Engineer: The target is bacterial large ribosomal subunit protein bL21: MYAIIKTGGKQYRVAEGDVITIEKLEAAAEESVTFDEVLTVVNDGDVKVGAPLVDGAKVTGKVLEHGKAKKILVFKYKAKSNYRRRQGHRQPFTKVRIESIQA

The starting binder is a nanobody, numbered sequentially along its chain: QVQLQESGGGLVQPGGSLRLSCAASGSISSLLGTGWYRQPPGKQREWVATILEDGKIGYADSVKGRFAISRDNAKNTVYLQMNDLKPEDTAVYYCNAISEEPTSWGQGTQVTVSS

This is the structural model for those sequences.
């Protein structure tokens, strides 16, 4: 059994026990979170696809940690060199363990 | 980034058949799945059929037994075979991918079922 959820503008395939790295959430470490934007649920070959969301489906997880991704080099404006690190931006993230999928 | 292009629409009589194609600009194996959606005149877009990365398939109740979705990974293409077409199947048909990044909708392909 797995689901496809949308969070932070991205989609993730998740099953119970998975650890996913997603866009930062505001919940604290060790808090439970609910993902209400469930796009698809697959159970033993039964595929439910939402229009756009699967009604009554929810995915729960536990926040493990927050962090920032490794710096990426972004060239967003022309400079005298052909390459430049734009800024020390690190994308904030949250790691979540998937606890249950309710369809 | 994978882009999807729909084709194969047209005018067909009730009971007829069409096959729609959804051609991907990149590897379709990088997608969680590919689905067909349709927007009937004056209505909201609705789900039609989906083929997932692991090969599992789902259909909307309104098309089960009449439509068949398939995938050709070598051609980076997903197909929708539509049989026993009815006037209520008239819509603009769109394909869209499930991926870690959002995808945008294409222009779609018009399917018109009329006497």
């Amino acid at each position: 059994m797995y689901a496809i959820i949308k969070t932070g503008g991205k989609q993730y395939r998740v099953a119970e026990g998975d650890v996913i790295t997603i866009e930062k959430l505001e919940a604290a470490a060790e808090e439970s979170v609910t993902f209400d934007e469930v796009l698809t649920v697959v159970n033993d070959g039964d595929v439910k696809v939402g229009a756009p969301l699967v009604d009554g489906a929810k995915v729960t997880g536990k926040v493990l940690e927050h962090g920032k991704a490794k710096k990426i080099l972004v060239f967003k404006y022309k400079a005298k060199s052909n390459y430049r690190r734009r800024q020390g931006h690190r994308q904030p993230f949250t790691k979540v363990r998937i606890e249950s999928i309710q369809a | 980034q994978v882009q999807l292009q729909e084709s194969g629409g047209g005018l067909v009589q009730p009971g007829g058949s069409l096959r729609l194609s959804c051609a991907a600009s990149g590897s379709i194996s990088s997608l969680l799945g590919t689905g067909w959606y349709r927007q009937p005149p004056g209505k909201q877009r609705e789900w039609v059929a989906t083929i997932l990365e692991d090969g599992k398939i789902g259909y909307a109740d309104s098309v089960k037994g009449r439509f068949a979705i398939s995938r050709d990974n070598a051609k980076n293409t997903v197909y929708l075979q539509m049989n026993d077409l009815k006037p209520e199947d008239t819509a603009v048909y769109y394909c869209n991918a499930i991926s870690e990044e959002p995808t945008s909708w294409g222009q779609g392909t018009q399917v018109t079922v009329s006497s």

How does it sit?

Analyst: All structures and binding outcomes here are computed predictions, not assay results. The nanobody lies against target strands. Its Leu32 in CDR1 and Ile98 in CDR3 meet target Ile4, with Leu32 also reaching target Gln11. Framework Trp47 and CDR2 Thr50 cover target Val49. Also in CDR2, Leu52 rests against target Thr40 and Val47, Lys56 lies on target Val42, Glu53 forms a salt bridge with target Arg13, and Asp54 hydrogen-bonds to target Tyr2.

Engineer: In the binder, is serine 99 to tyrosine with glutamate 101 to aspartate harmful or helpful?

Analyst: Harmful, by prediction. Both CDR3 residues originally graze target Gln11, and Glu101 also grazes target Lys10. The mutant has no reliable placement, so contacts cannot explain the loss.

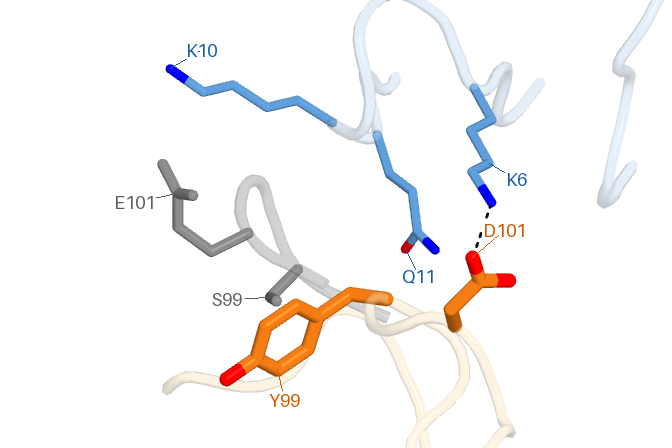
Serine 99 to tyrosine and glutamate 101 to aspartate, old side chains gray and new orange, with target Lys6, Lys10 and Gln11 in blue. In every panel, a dashed line is a polar contact in that particular model; only those that persist from model to model count as bonds in the text.

Engineer: Claim: glycine 58 to tyrosine makes a better binder. Agree or disagree?

Analyst: Disagree; predicted binding is far worse. This CDR2 glycine just brushes target Val47. The mutant's position is uncertain, but a ring may simply not fit there.

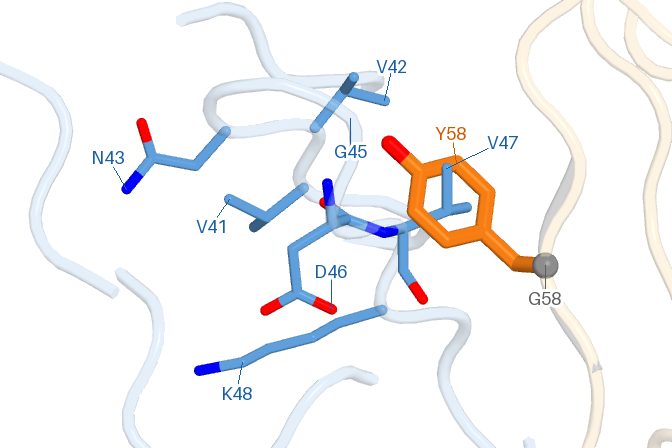
Glycine 58 to tyrosine, overlaid on the earlier pose, near target Val42 and Val47.

Engineer: What is the expected effect of leucine 52 to histidine, aspartate 54 to valine, glycine 58 to histidine and glutamate 100 to tyrosine?

Analyst: Expected to diminish binding greatly, with no dependable pose. Valine cannot keep Asp54's hydrogen bond to target Tyr2, and histidine is more polar than the leucine against target Val47, but no edit is isolated.

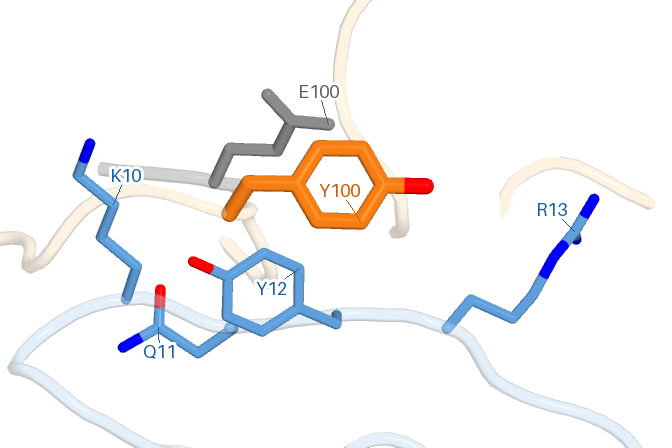
Glutamate 100 to tyrosine, overlaid on the earlier pose, near target Lys10 and Gln11.

Engineer: Does leucine 32 to phenylalanine with isoleucine 57 to lysine reduce binding?

Analyst: Yes, predicted binding falls, and the placement becomes unclear. Phenylalanine may crowd target Ile4 and Gln11, where leucine fitted, while lysine brings charge to a CDR2 position skimming nonpolar target Val47.

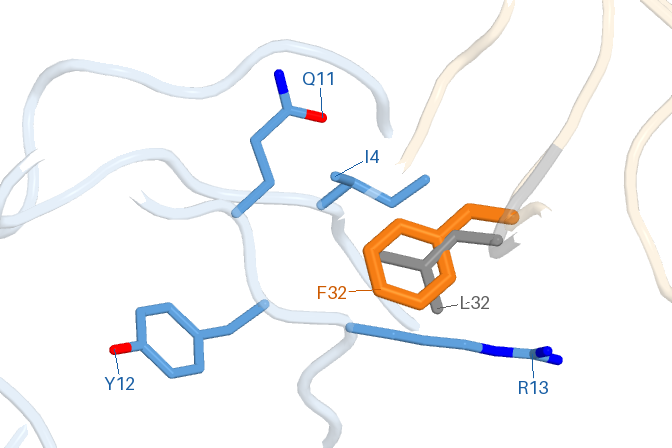
Leucine 32 to phenylalanine beside target Ile4 and Gln11.

Engineer: Is my colleague right that the leucine 52 to arginine mutant binds more poorly?

Analyst: Yes, far more poorly in the predictions, with no settled pose. Leucine sits against target Thr40 and Val47, a largely nonpolar spot that probably cannot accommodate a long, charged side chain.

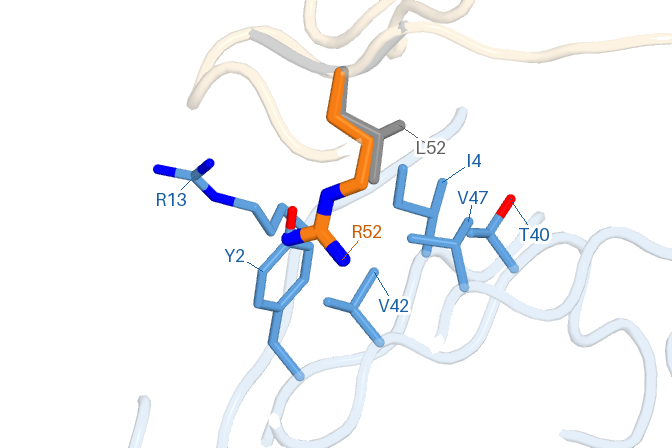
Leucine 52 to arginine, overlaid on the earlier pose, near target Thr40 and Val47.

Engineer: Categorise this set: leucine 32 to isoleucine, serine 99 to valine, glutamate 100 to leucine and proline 102 to tyrosine.

Analyst: Affinity-reducing, as modelled, so the starting sequence remains the working design. Isoleucine branches nearer the backbone than leucine and may fit target Ile4 differently. The original CDR3 residues only skim target Gln11 and its neighbours. Without a trustworthy mutant pose, the cause stays open.

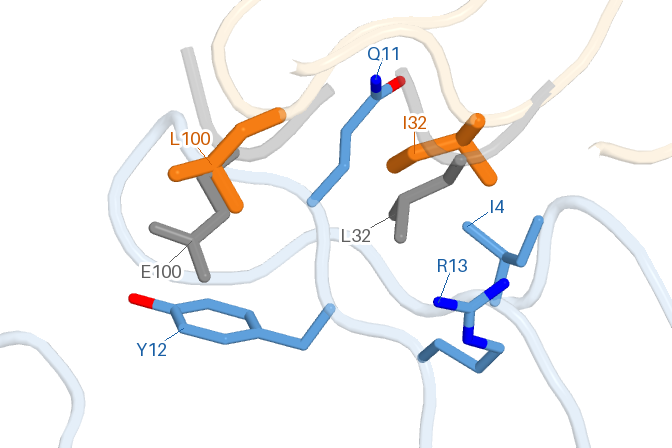
Leucine 32 to isoleucine and glutamate 100 to leucine near target Ile4 and Gln11.

Engineer: Is isoleucine 98 to tyrosine harmful or helpful?

Analyst: Very helpful, by prediction, and it enters the working design. Isoleucine lay against target Ile4. Tyrosine keeps that contact, reaches target Gln11, Leu39 and Thr40, and hydrogen-bonds to Thr40 and the Leu39 backbone. A ring with a polar tip seems to suit this mixed surface. Binder Leu32 also gains contact with target Tyr12, and binder Glu100 with target Lys10.

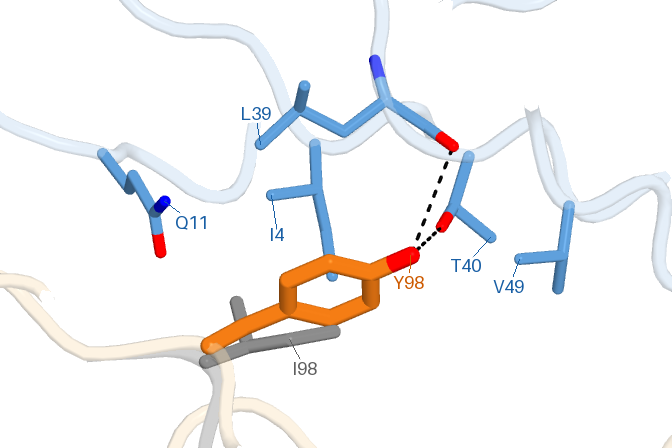
Isoleucine 98 to tyrosine among target Ile4, Gln11, Leu39 and Thr40.

Engineer: Claim: threonine 50 to serine improves on that working design. Agree or disagree?

Analyst: Disagree; computed binding is far worse. Either residue only brushes target Val49 here, but binder Leu52 loses its packing with target Thr40, and binder Glu100 with target Lys10. Threonine's methyl may support the interface indirectly in this particular sequence.

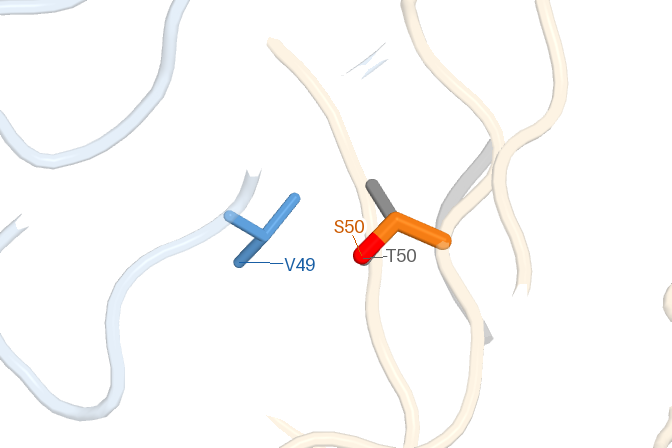
Threonine 50 to serine beside target Val49.

Engineer: What should I expect from glutamate 100 to glycine?

Analyst: It is expected to diminish binding. Glutamate lies against target Lys10, whereas glycine makes only glancing contact with target Lys10 and Gln11. Here, nothing appears to replace the lost packing.

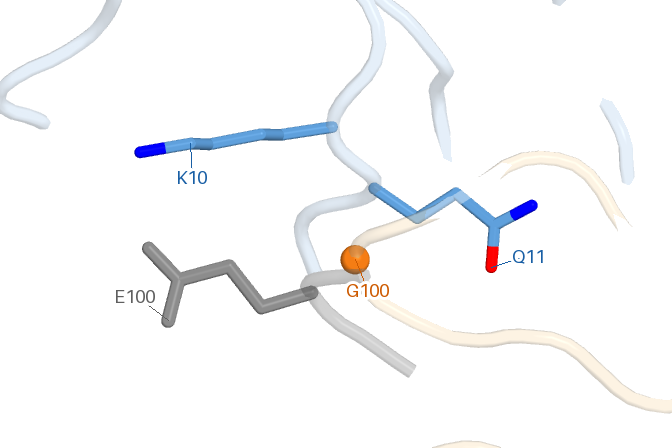
Glutamate 100 to glycine beside target Lys10 and Gln11.

Engineer: Do leucine 32 to isoleucine, aspartate 54 to tryptophan, lysine 56 to glutamate and proline 102 to isoleucine reduce binding?

Analyst: Yes, predicted binding drops sharply, and no clear pose emerges. The edits alter the binder's partners for target Ile4, Tyr2 and Val42 together. Replacing a small hydrogen-bonding aspartate with a bulky ring is one plausible cost.

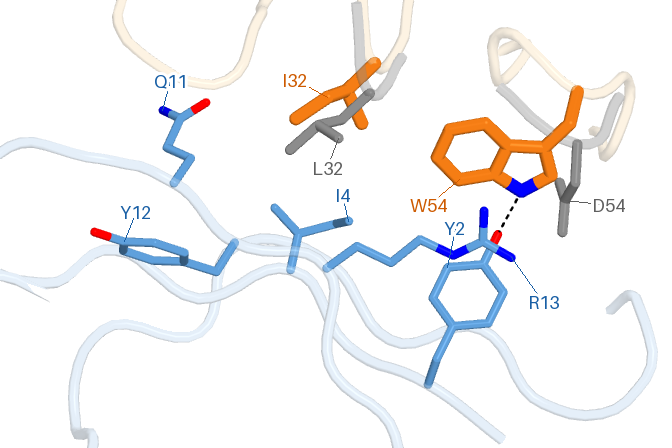
Leucine 32 to isoleucine and aspartate 54 to tryptophan near target Tyr2, Ile4 and Gln11.

Engineer: My colleague thinks lysine 56 to isoleucine, isoleucine 57 to leucine, tyrosine 98 to isoleucine and proline 102 to serine weaken binding. True?

Analyst: No, predicted binding is comparable, and the working design stays. Position 98 loses its hydrogen bonds and much packing, but binder Glu100 gains a backbone-to-backbone hydrogen bond with target Gln11, and binder Thr103 also bonds to that glutamine, perhaps compensating. Binder Ile56 still covers target Val42, suggesting that this contact needs no charge.

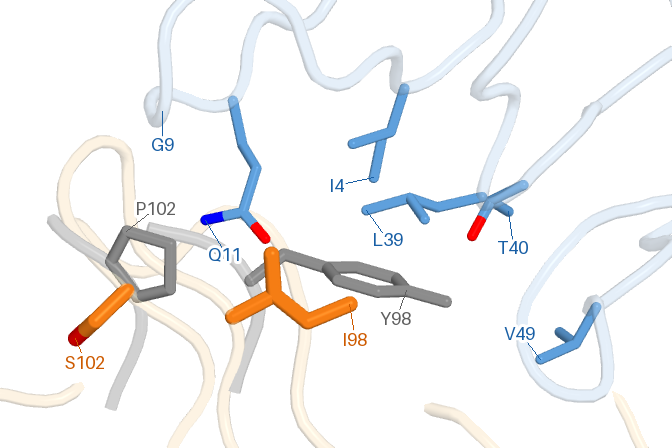
Tyrosine 98 to isoleucine and proline 102 to serine near target Gln11, Leu39 and Thr40.

Engineer: Categorise leucine 52 to arginine, now with binder Tyr98 present.

Analyst: Strongly affinity-reducing again, as modelled, with no credible placement. Leucine here contacts target Tyr2, Thr40 and Val47, and the improved CDR3 apparently cannot offset arginine's poor match to them.

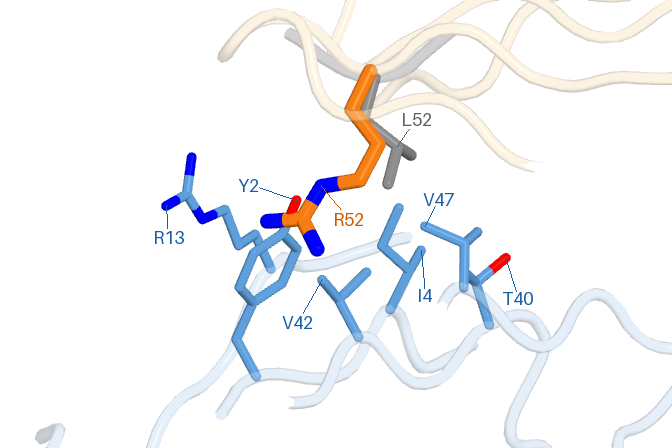
Leucine 52 to arginine, overlaid on the earlier pose, near target Tyr2, Thr40 and Val47.

Engineer: Are threonine 50 to serine, glutamate 100 to glycine, proline 102 to serine and threonine 103 to isoleucine harmful or helpful together?

Analyst: Helpful, by prediction, and all four join the working design. The binder's Gly100 backbone hydrogen-bonds to target Gln11, including its backbone, and Ile103 leans on that glutamine where threonine had no steady contact. Framework Tyr37 gains a bond to the target Gly50 backbone and contact with target Ala51, although binder Tyr98 lets go of target Thr40.

The edits at 50 and 100 were each unfavourable alone, so context matters. Serine at 102 may free CDR3 to pair with the target strand, since the earlier mutant carrying it also gained a backbone bond, but that edit is never isolated.

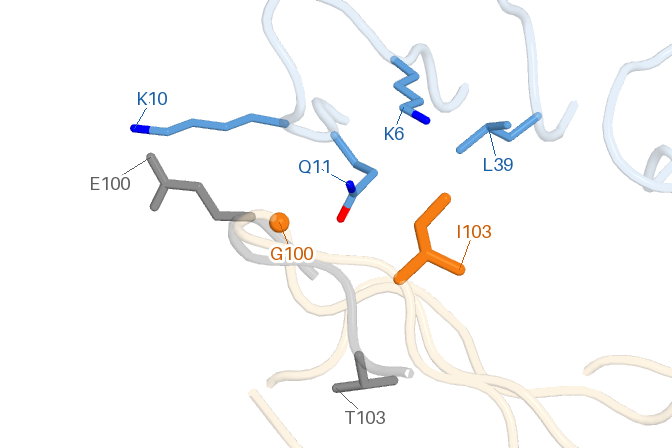
Glutamate 100 to glycine and threonine 103 to isoleucine near target Lys10 and Gln11.

Engineer: Claim: leucine 32 to tryptophan, leucine 52 to methionine, lysine 56 to isoleucine and serine 99 to tyrosine improve binding. Agree or disagree?

Analyst: Disagree; modelled binding is far worse, and the pose is unresolved. Tryptophan may be too large against target Ile4 and Gln11, and methionine may not reproduce leucine's fit against target Tyr2, Thr40 and Val47.

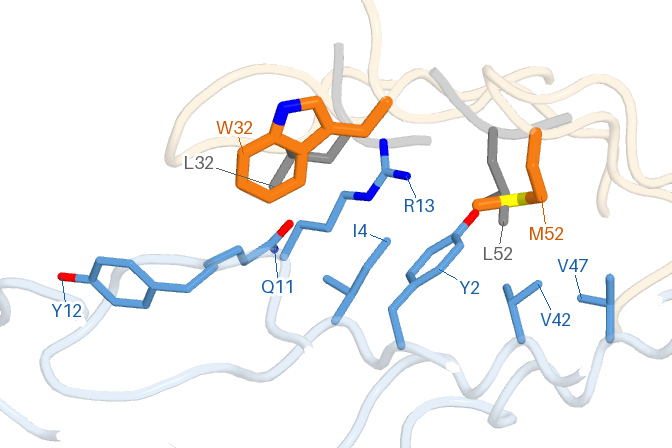
Leucine 52 to methionine and leucine 32 to tryptophan near target Tyr2, Ile4 and Val47.

Engineer: What is the expected effect of leucine 32 to threonine, leucine 52 to tyrosine, isoleucine 57 to asparagine and glycine 100 to proline?

Analyst: Expected to diminish binding greatly, leaving no reliable pose. Both packing leucines go, and proline lacks the amide hydrogen that glycine may use to pair with target Gln11. Any of these could contribute.

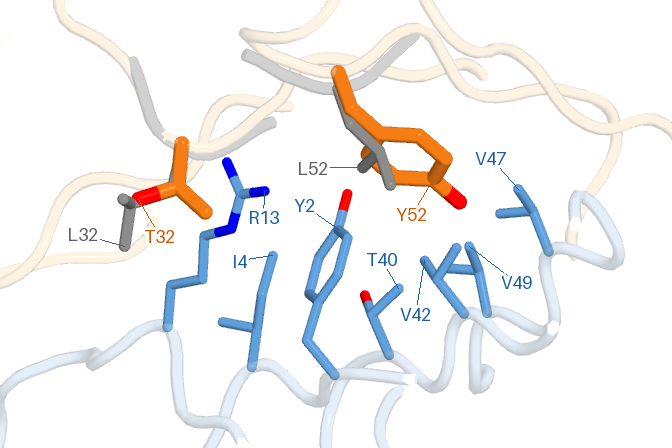
Leucine 52 to tyrosine and leucine 32 to threonine, overlaid on the earlier pose, near target Tyr2, Ile4 and Val47.

Engineer: Does glycine 33 to leucine with glutamate 53 to glutamine reduce binding?

Analyst: No, predicted binding increases, and the working design takes both. In CDR1, glycine had no steady contact, while leucine reaches target Ile4, Thr40 and Val49, plausibly filling a hydrophobic gap. Binder Leu52 trades target Thr40 for Val42. Binder Glu53 by now only grazed target Arg13, and glutamine makes no lasting contact. The contacts point to the leucine, though the edits are not separated.

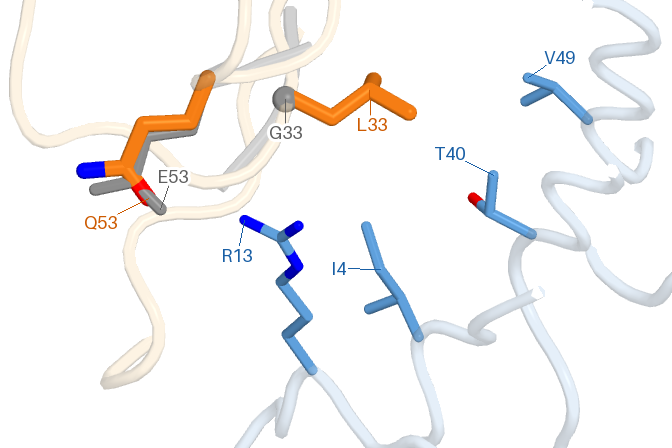
Glycine 33 to leucine and glutamate 53 to glutamine near target Ile4, Arg13, Thr40 and Val49.

Engineer: My colleague expects poorer binding from leucine 33 to proline, glycine 58 to isoleucine, tyrosine 98 to arginine and isoleucine 103 to asparagine. Is that so?

Analyst: Yes, far poorer by prediction, and the binder sits elsewhere. Its Arg98 forms a salt bridge with target Glu31, its Asn103 bonds to the target Glu26 backbone, and its Pro33 has no steady partner. These polar contacts apparently cannot replace the packing around target Ile4 and Gln11.

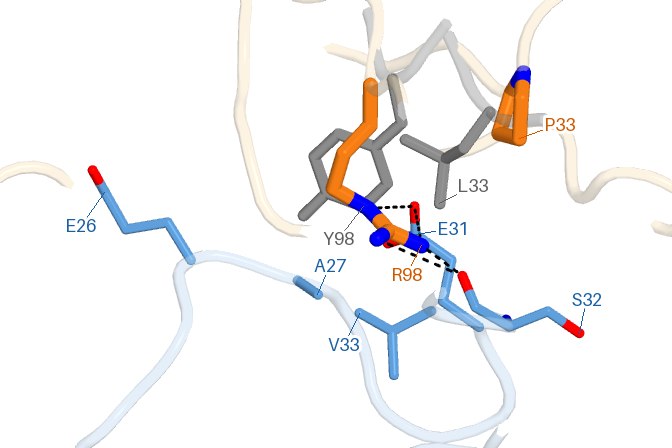
Tyrosine 98 to arginine and leucine 33 to proline, with the old binder overlaid on the mutant's pose, near target Glu26, Ala27 and Glu31.

Engineer: Categorise leucine 52 to phenylalanine, lysine 56 to leucine, isoleucine 57 to leucine and glycine 58 to lysine.

Analyst: Strongly affinity-reducing, as computed. This CDR2 stretch faces target Val42 and Val47. Added bulk at 52 and 58 may crowd them, although the mutant cannot be placed with confidence.

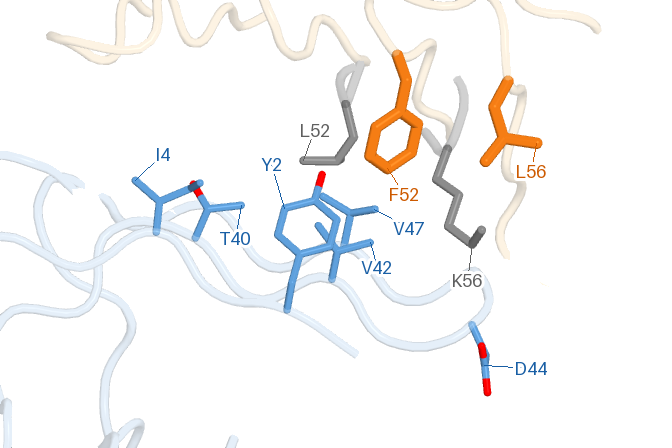
Leucine 52 to phenylalanine and lysine 56 to leucine near target Val42 and Val47.

Engineer: Are leucine 52 to phenylalanine, glycine 58 to leucine, glutamate 101 to glutamine and isoleucine 103 to glutamine harmful or helpful?

Analyst: Very harmful, by prediction, with no convincing pose. Besides enlarging the same CDR2 positions, the edits remove the charge behind binder Glu101's salt bridge to target Lys10 and replace the isoleucine against target Gln11. Their shares of the loss are unknown.

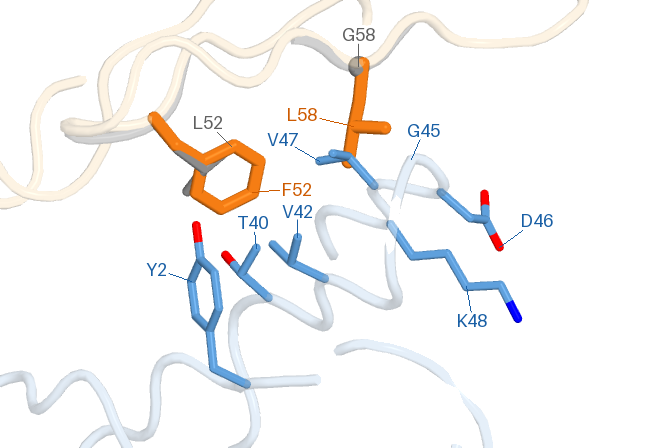
Leucine 52 to phenylalanine and glycine 58 to leucine, overlaid on the earlier pose, near target Val42 and Val47.

Engineer: Which design is best overall?

Analyst: The working design carrying Leu33, Ser50, Gln53, Tyr98, Gly100, Ser102 and Ile103. It has a confidently modelled interface and is predicted to bind far better than the start: QVQLQESGGGLVQPGGSLRLSCAASGSISSLLLTGWYRQPPGKQREWVASILQDGKIGYADSVKGRFAISRDNAKNTVYLQMNDLKPEDTAVYYCNAYSGESISWGQGTQVTVSS

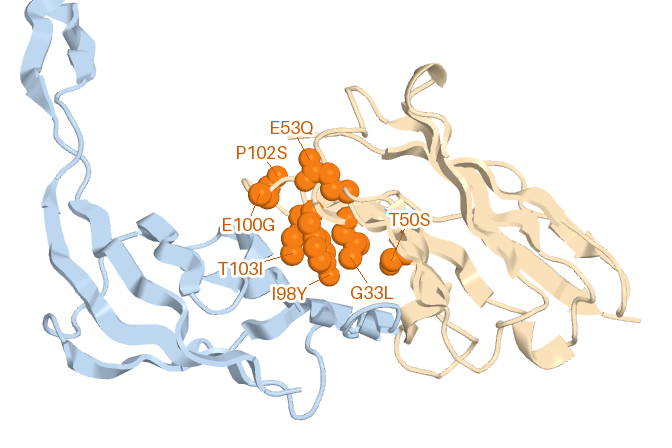
The final complex, target pale blue and binder pale orange, with side chains that differ from the start as orange spheres.

Engineer: What does this target want from a binder?

Analyst: The predictions favor close hydrophobic cover of target Ile4, Val42, Val47 and Val49, supplied by binder Leu32, Leu33, Trp47, Leu52 and Lys56. They favor tyrosine at binder position 98, spanning target Ile4, Gln11 and Leu39, and a CDR3 that pairs its backbone with target Gln11, here through Gly100 with Ile103 alongside. Polar contacts complete the fit: binder Asp54 with target Tyr2 and Arg13, binder Glu101 with target Lys10, and binder Tyr37 with the target Gly50 backbone.

In the binder, they disfavor arginine at 52 and tyrosine at 58. Every other replacement at 32, 52, 54 or 58 also fares worse, though only in combinations, so keeping those residues is the cautious choice. Serine at 50 and glycine at 100 are favored only as part of the set with Ser102 and Ile103, and are best avoided as lone edits.